The target was a PadR family transcriptional regulator from Actinomycetes, or possibly one domain of it. Its site comprised a helical surface (Gly27, Tyr28, Ile31, Lys32, Ala46, Gly47, Leu49 and Tyr50), adjoining loops (His26 and Lys43 to Ala45) and a basic strand (Arg73 to Arg76).

Target sequence: MRPDSRPALREPSYFVLAALLGGKLHGYAVIKRVAELSDGRVKLAAGSLYSVLDRLLGEGLVAAAGEEIVNGRARRYYRLTDEGRSVLAEEADRLARAARVVTDRLPRLGLLPGSPGHPSNVRIKPA

The starting design was a helical minibinder of 63 residues: QSEEEIFREFLRLNRRGELSRRRFRRYYEHFKRGFRFFDDLGFDPDEFGSDDAAFEEFVRLFQ

Predicted starting complex, target first:
């Protein structure tokens, strides 16, 4: 049973773990995948990436996955651990539940087209 | 001047906003042979469609 007091993942950590779901990646590949997955909201510089990875390595959520020589250059690879997969899955569930709290209520509160004060929707029709 | 010293100077200029496209190209040709400065990250300027695109990404990555 996992502790219920685990802190929520910081946004960059969430997307780094998510980037690694498809298999091991080297650092720049993680940066690119994080930007893709976050629709550009999380664009990591090299120092920021290493800070996030150092934290995730220290927490046991990511592990080194060897090196590869590409064009005469060694590239360090990272992978999710089993604990990393579990933590990511829990956080994804938590975020999904949090999102439903709002999205289930937006039509009733009129926060989409038809919100209070929005000219396009001023009533709810009865069945 | 060792490759490490040159790379640190490159980063210093970049953080100060003093790295020009011309300097980037000159230092990049030198750094292409400096294997250990790009190893861990895997950034490869040759994978970009233009020197301008590589320069812009380098400036962002190493700020």
């Amino acid at each position: 049973m996992r502790p219920d007091s685990r802190p929520a993942l910081r946004e960059p950590s969430y997307f780094v773990l998510a980037a690694l779901l498809g298999g091991k990646l080297h650092g720049y590949a993680v940066i690119k995948r994080v930007a893709e997955l976050s629709d550009g909201r999380v664009k990591l510089a090299a120092g920021s990436l290493y800070s996030v990875l150092d934290r995730l390595l220290g927490e046991g959520l990511v592990a080194a996955a060897g090196e590869e020589i590409v064009n005469g250059r060694a590239r360090r690879y990272y992978r999710l651990t089993d604990e990393g997969r579990s933590v990511l899955a829990e956080e994804a569930d938590r975020l999904a539940r949090a999102a439903r709290v709002v999205t289930d209520r937006l039509p009733r509160l009129g926060l989409l087209p038809g919100s209070p004060g929005h000219p396009s929707n001023v009533r709810i029709k009865p069945a | 001047q060792s490759e490490e010293e040159i790379f640190r100077e490159f980063l210093r200029l970049n953080r100060r906003g003093e790295l020009s496209r011309r300097r980037f190209r000159r230092y990049y040709e030198h750094f292409k042979r400096g294997f250990r400065f790009f190893d861990d990250l895997g950034f490869d300027p040759d994978e970009f469609g233009s020197d301008d695109a590589a320069f812009e990404e380098f400036v962002r990555l190493f700020q």

At each step, a script made replacements in the parent, the best binder so far. All structures and outcomes here reflect a prediction model's judgment of the interface, and none was measured in a laboratory.

## Step 1: G42A and F48I

The binder's loop residue Gly42 grazed the target's His26, Tyr28 and Arg75, while its Phe48 brushed the same tyrosine. With G42A and F48I, the design ranked lower and could not be placed with confidence. Alanine restricts backbone shapes that glycine allows, and isoleucine lacks a ring, so either might have disturbed the loop.

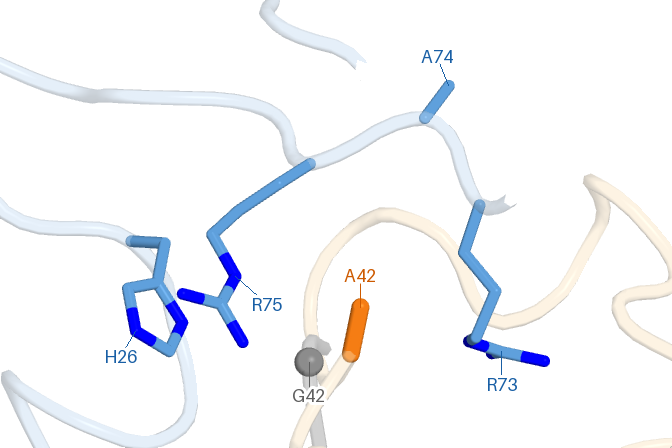
G42A beside the target's His26, Arg73, Ala74 and Arg75, with the old side chain gray, the new one orange and target residues blue. These views use one predicted model apiece and draw its polar contacts as dashes; the description keeps to bonds found in a majority of the models.

## Step 2: F24L and K32R

In the binder's second helix, Phe24 had no regular target contact and Lys32 just reached the target's Arg73. The F24L and K32R variant underperformed in silico, with no reliable pose. Such sparse contacts did not explain the loss.

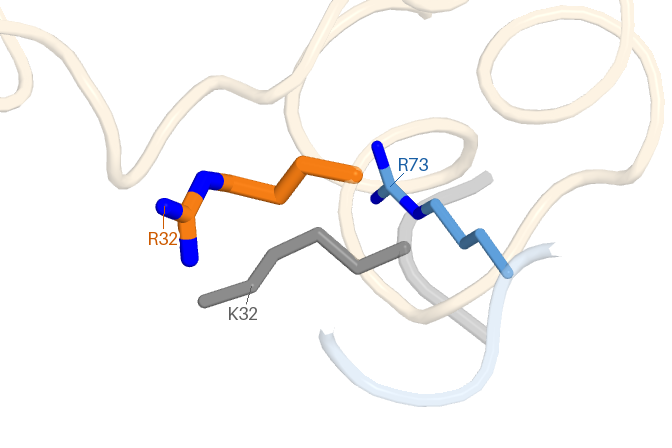
K32R near the target's Arg73, with the variant laid onto the parent's pose.

## Step 3: L61Y

Leu61, in the binder's fourth helix, rested against the target's Tyr28 and shared a backbone hydrogen bond with its Ala46. L61Y gave a poorer predicted binder whose placement was uncertain. A long, rigid phenol probably fitted this spot less well than leucine did.

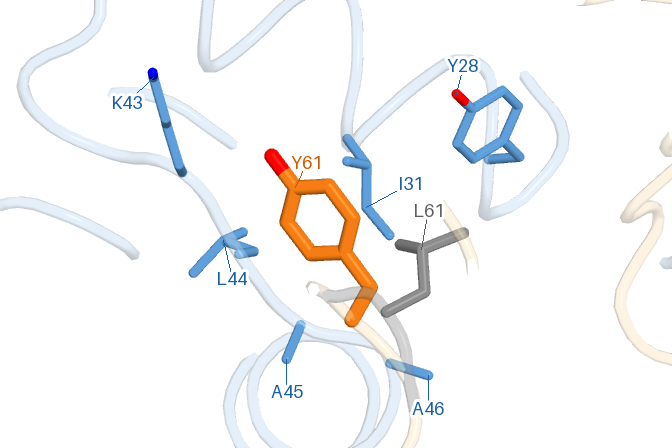
L61Y, laid onto the parent's pose, among the target's Tyr28, Ile31 and Lys43 to Ala46.

## Step 4: D40E

Asp40, in the binder's third helix, formed a salt bridge with the target's Arg76. D40E improved predicted binding and was carried forward. Glu40 only skimmed the target's Ala74, Arg75 and Arg76, while the binder's Phe37 now leaned on the target's Tyr50. The longer acid may have let the helix settle differently while keeping negative charge near the basic strand.

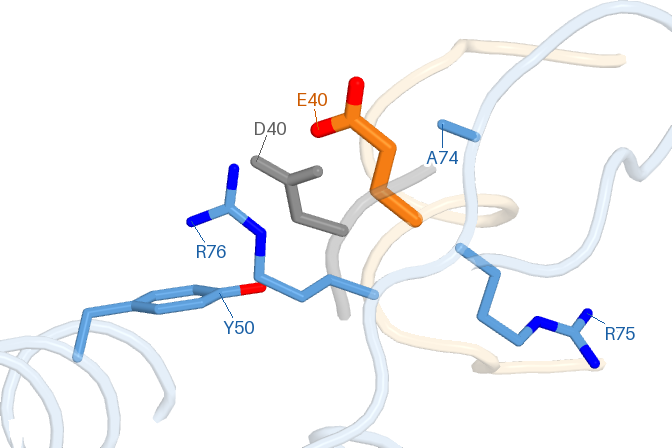
D40E with the target's Tyr50, Ala74, Arg75 and Arg76.

## Step 5: Y28F and H30R

The binder's own Tyr28 and His30, both in its second helix, had no consistent contact with the target. After Y28F and H30R, the design ranked far lower and lacked a dependable pose. Contacts offered no explanation, although losing a hydroxyl or adding a charge could have unsettled the binder's fold.

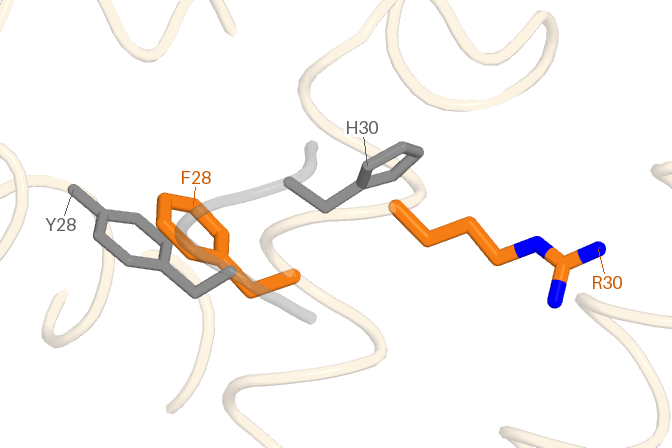
Y28F and H30R, with no target residue close enough to be drawn.

## Step 6: F24K and F37M

The binder's Phe24 lay away from the interface, and its Phe37, in the third helix, sat against the target's Tyr50. The F24K and F37M variant outperformed the parent in silico and took its place. Lys24 stayed clear of the target, and Met37 met Tyr50 only lightly. The gain was unexplained, but the aromatic pairing appeared dispensable.

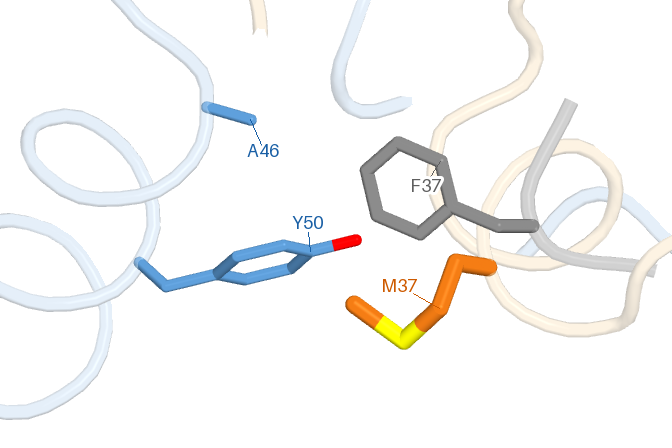
F37M near the target's Ala46 and Tyr50.

## Step 7: F38L and V59L

Neither Phe38 in the binder's third helix nor Val59 in its fourth touched the target steadily. F38L with V59L made a better predicted binder, and both were kept. The leucines also stayed off the interface, but the binder's Glu40 gained a salt bridge and a backbone hydrogen bond to the target's Arg76, despite nearing its like-charged Glu67. Repacking within the binder may have aligned Glu40 with the strand.

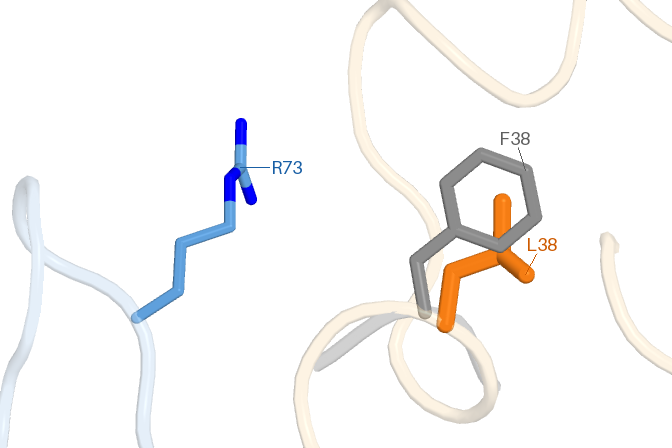
F38L with the target's Arg73.

## Step 8: L41H

Leu41, in the binder's third helix, nestled against the target's Gly27, Tyr28 and Tyr50, and made hydrogen bonds involving backbone with its His26, Gly27 and Tyr28. L41H left the design much less likely to bind, by the model, and no convincing pose emerged. A flat, polar imidazole presumably matched neither the shape nor the nonpolar character of this niche.

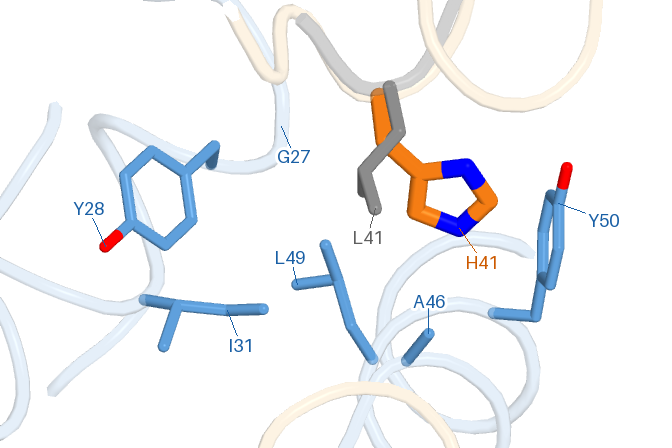
L41H among the target's Gly27, Tyr28, Ile31, Ala46, Leu49 and Tyr50.

## Step 9: E4D and F35N

Glu4 in the binder's first helix and Phe35 in one of its loops made no lasting target contact. With E4D and F35N, the design ranked higher and became the parent. Neither new residue engaged the target, so any benefit was probably indirect, perhaps because asparagine suits turns.

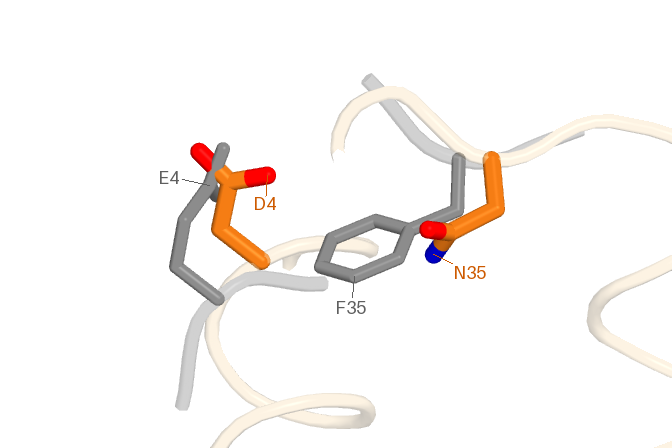
F35N and E4D, with no target residue near enough to be shown.

## Step 10: R60H and L61P

In the binder's fourth helix, Arg60 hydrogen-bonded to the backbone of the target's Leu44. Neighboring Leu61 now touched the target's Ile31 as well as its Tyr28 and Ala46. R60H and L61P sharply reduced predicted binding and left the pose unresolved. Histidine lacks arginine's reach and proline distorts helices, so both attachments may have suffered.

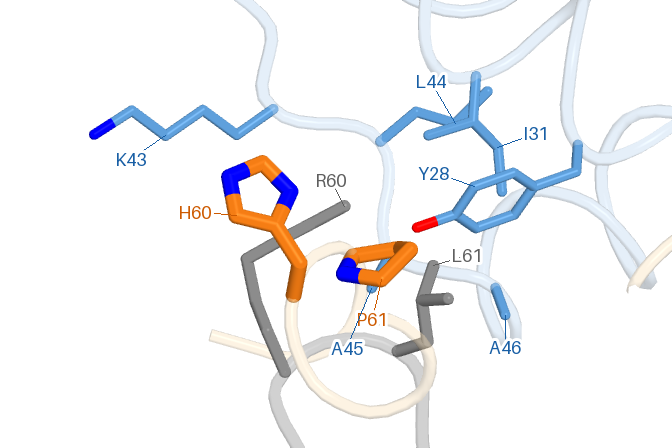
L61P and R60H beside the target's Tyr28, Ile31 and Lys43 to Ala46.

## Step 11: K32D and F48V

The binder's Lys32 lay at the fringe of the target's Arg73, and its Phe48 pressed against the target's Tyr28. The K32D and F48V variant was a far poorer predicted binder, with no trustworthy placement. Valine may have been too small to reach the tyrosine, though the charge reversal could also have contributed.

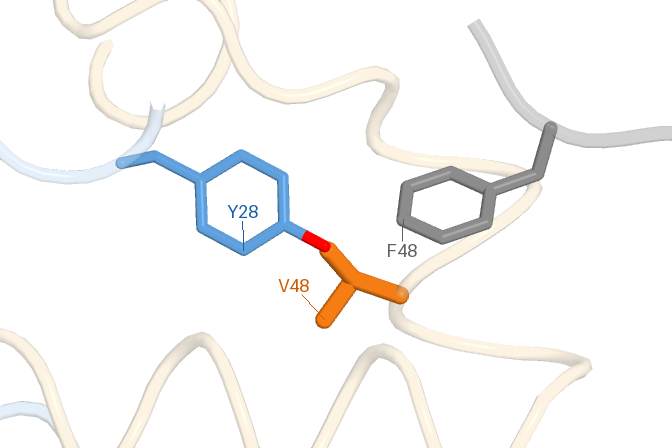
F48V near the target's Tyr28, with the variant laid onto the parent's pose.

## Step 12: E40Q and R60W

The binder's Glu40 held the target's Arg76 by charge and backbone, while its Arg60 bonded to the target's Leu44. E40Q and R60W together underperformed in silico. Gln40 made backbone bonds to the target's Ala74 and Arg76, and Trp60 lay on the target's Ile31 and Lys32. The binder's Phe7 and Leu11 reached the target's Tyr50, but its Phe48 left the target's Tyr28. The added packing apparently did not repay the lost salt bridge, Leu44 bond and aromatic contact.

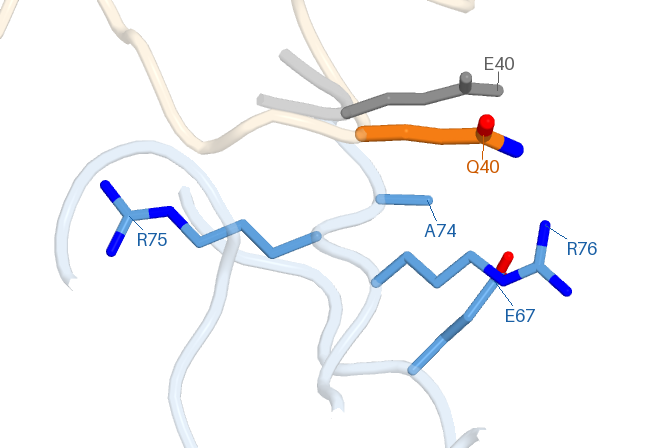
E40Q with the target's Glu67, Ala74, Arg75 and Arg76.

## Step 13: E40W and L61V

The binder's Glu40 paired with the target's Arg76, and its Leu61 spanned the target's Tyr28 and Ile31. E40W with L61V ranked lower. Trp40 spread across the target's Tyr50, Glu67, Ala74 and Arg76, keeping the backbone bond but not the salt bridge. Val61 retained the target's Tyr28 and Ala46 but lost Ile31, which the binder's Leu41 picked up. Either the missing charge or the shorter side chain could have been responsible.

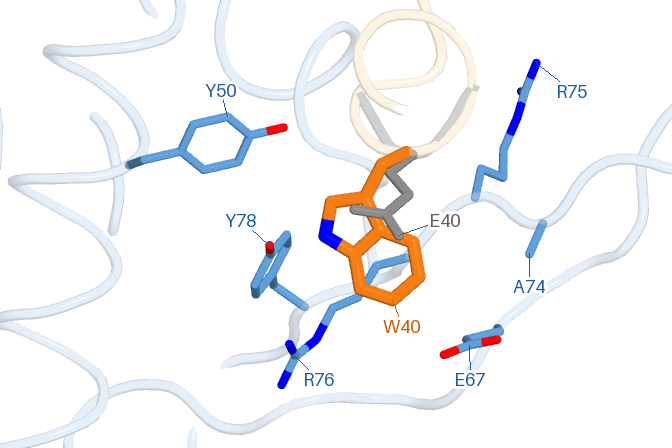
E40W against the target's Tyr50, Glu67, Ala74 and Arg76.

## Step 14: L41I and L61N

The binder's Leu41 and Leu61 both lay against the target's Tyr28, each secured by backbone hydrogen bonding. Predicted binding was greatly reduced by L41I and L61N, and the model found no settled pose. Isoleucine branches nearer the backbone and asparagine is polar, so either could have spoiled the close nonpolar fit.

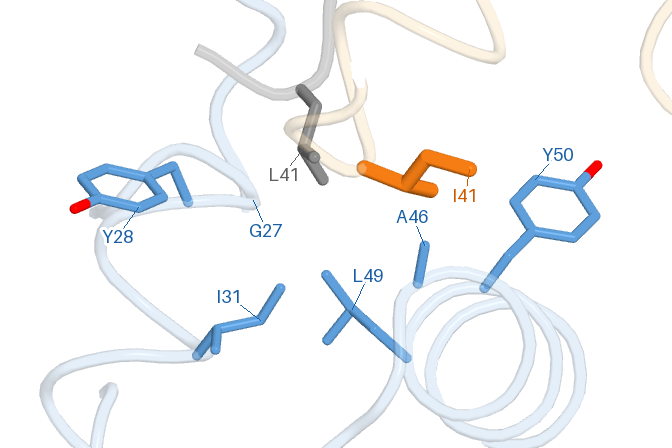
L41I among the target's Gly27, Tyr28, Ile31, Ala46, Leu49 and Tyr50.

## Step 15: F48Y

The ring of the binder's Phe48 rested on the target's Tyr28. F48Y, which added only a hydroxyl, made the design less likely to bind, by the model. Tyr48 hydrogen-bonded to that tyrosine instead, and the binder's Leu41 reached the target's Ala46, but its Glu40 lost the backbone bond to the target's Arg76. Accommodating the hydroxyl may have shifted the binder away from its better fit.

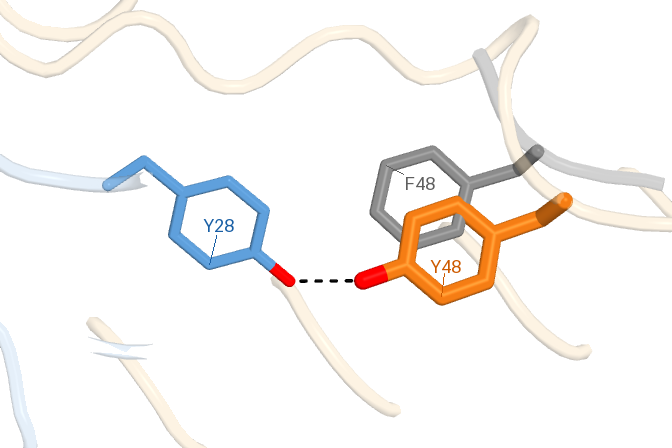
F48Y beside the target's Tyr28.

## Step 16: E40G and R60Q

The binder's Glu40 and Arg60 tied it to the target's Arg76 and Leu44, respectively. The E40G and R60Q variant ranked far lower. Gly40 bonded to the backbone of the target's Ala74 and Arg76, but Gln60 found no steady partner. Hydrogen bonds appeared to the target's Asn71, Arg73 and Arg75, while the binder's Phe48 and Leu61 lost the target's Tyr28 and Ile31, respectively. The new bonds seemingly could not offset the lost side-chain anchors and packing.

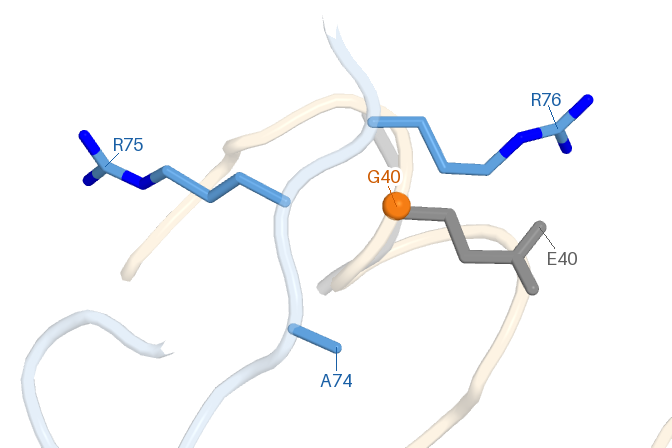
E40G with the target's Ala74, Arg75 and Arg76.

## What the predictions favored

The best design came from step 9 and carried E4D, F24K, F35N, F37M, F38L, D40E and V59L. It ranked far higher than the start, and its predicted interface was confident.

Final sequence: QSEDEIFREFLRLNRRGELSRRRKRRYYEHFKRGNRMLDELGFDPDEFGSDDAAFEEFLRLFQ

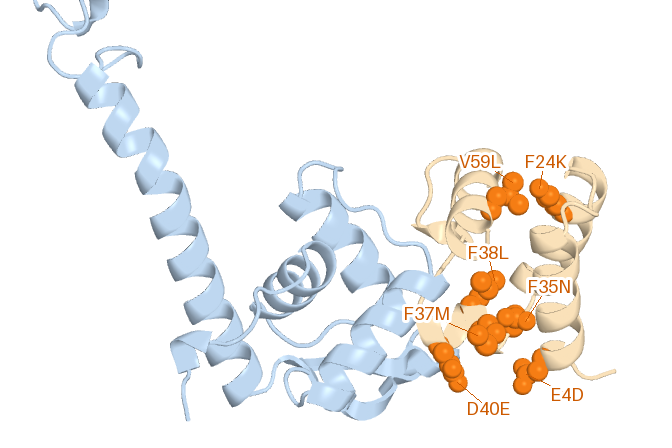
The final complex, with the target pale blue, the binder pale orange and side chains that differ from the start as orange spheres.

The predictions favored nonpolar packing around the target's Tyr28, supplied by the binder's Leu41, Phe43, Phe48 and Leu61, with a hydrogen bond from its Glu57. The binder's Phe62 covered the target's Ala46, and its Arg60 reached the backbone of the target's Leu44. Acids suited the basic rim: the binder's Glu40 paired with the target's Arg76, its Asp39 and Asp44 with Arg73, and its Glu47 with the target's Lys32 and Arg75. Of these contact residues, Asp39, Phe43, Asp44, Glu47, Glu57 and Phe62 were never varied.

The model disfavored every variant that altered the binder's Leu41, Phe48, Arg60 or Leu61, or removed its charge at position 40, although most of these carried two replacements. Extra bulk or hydrogen bonds gained at the expense of these contacts were best avoided. The gains came from lengthening the acid at position 40 and from changes outside the central contacts. For this target, the predictions favored two closely fitted leucines and plain phenyl rings around its Tyr28, flanked by acids on one side and a long arginine on the other.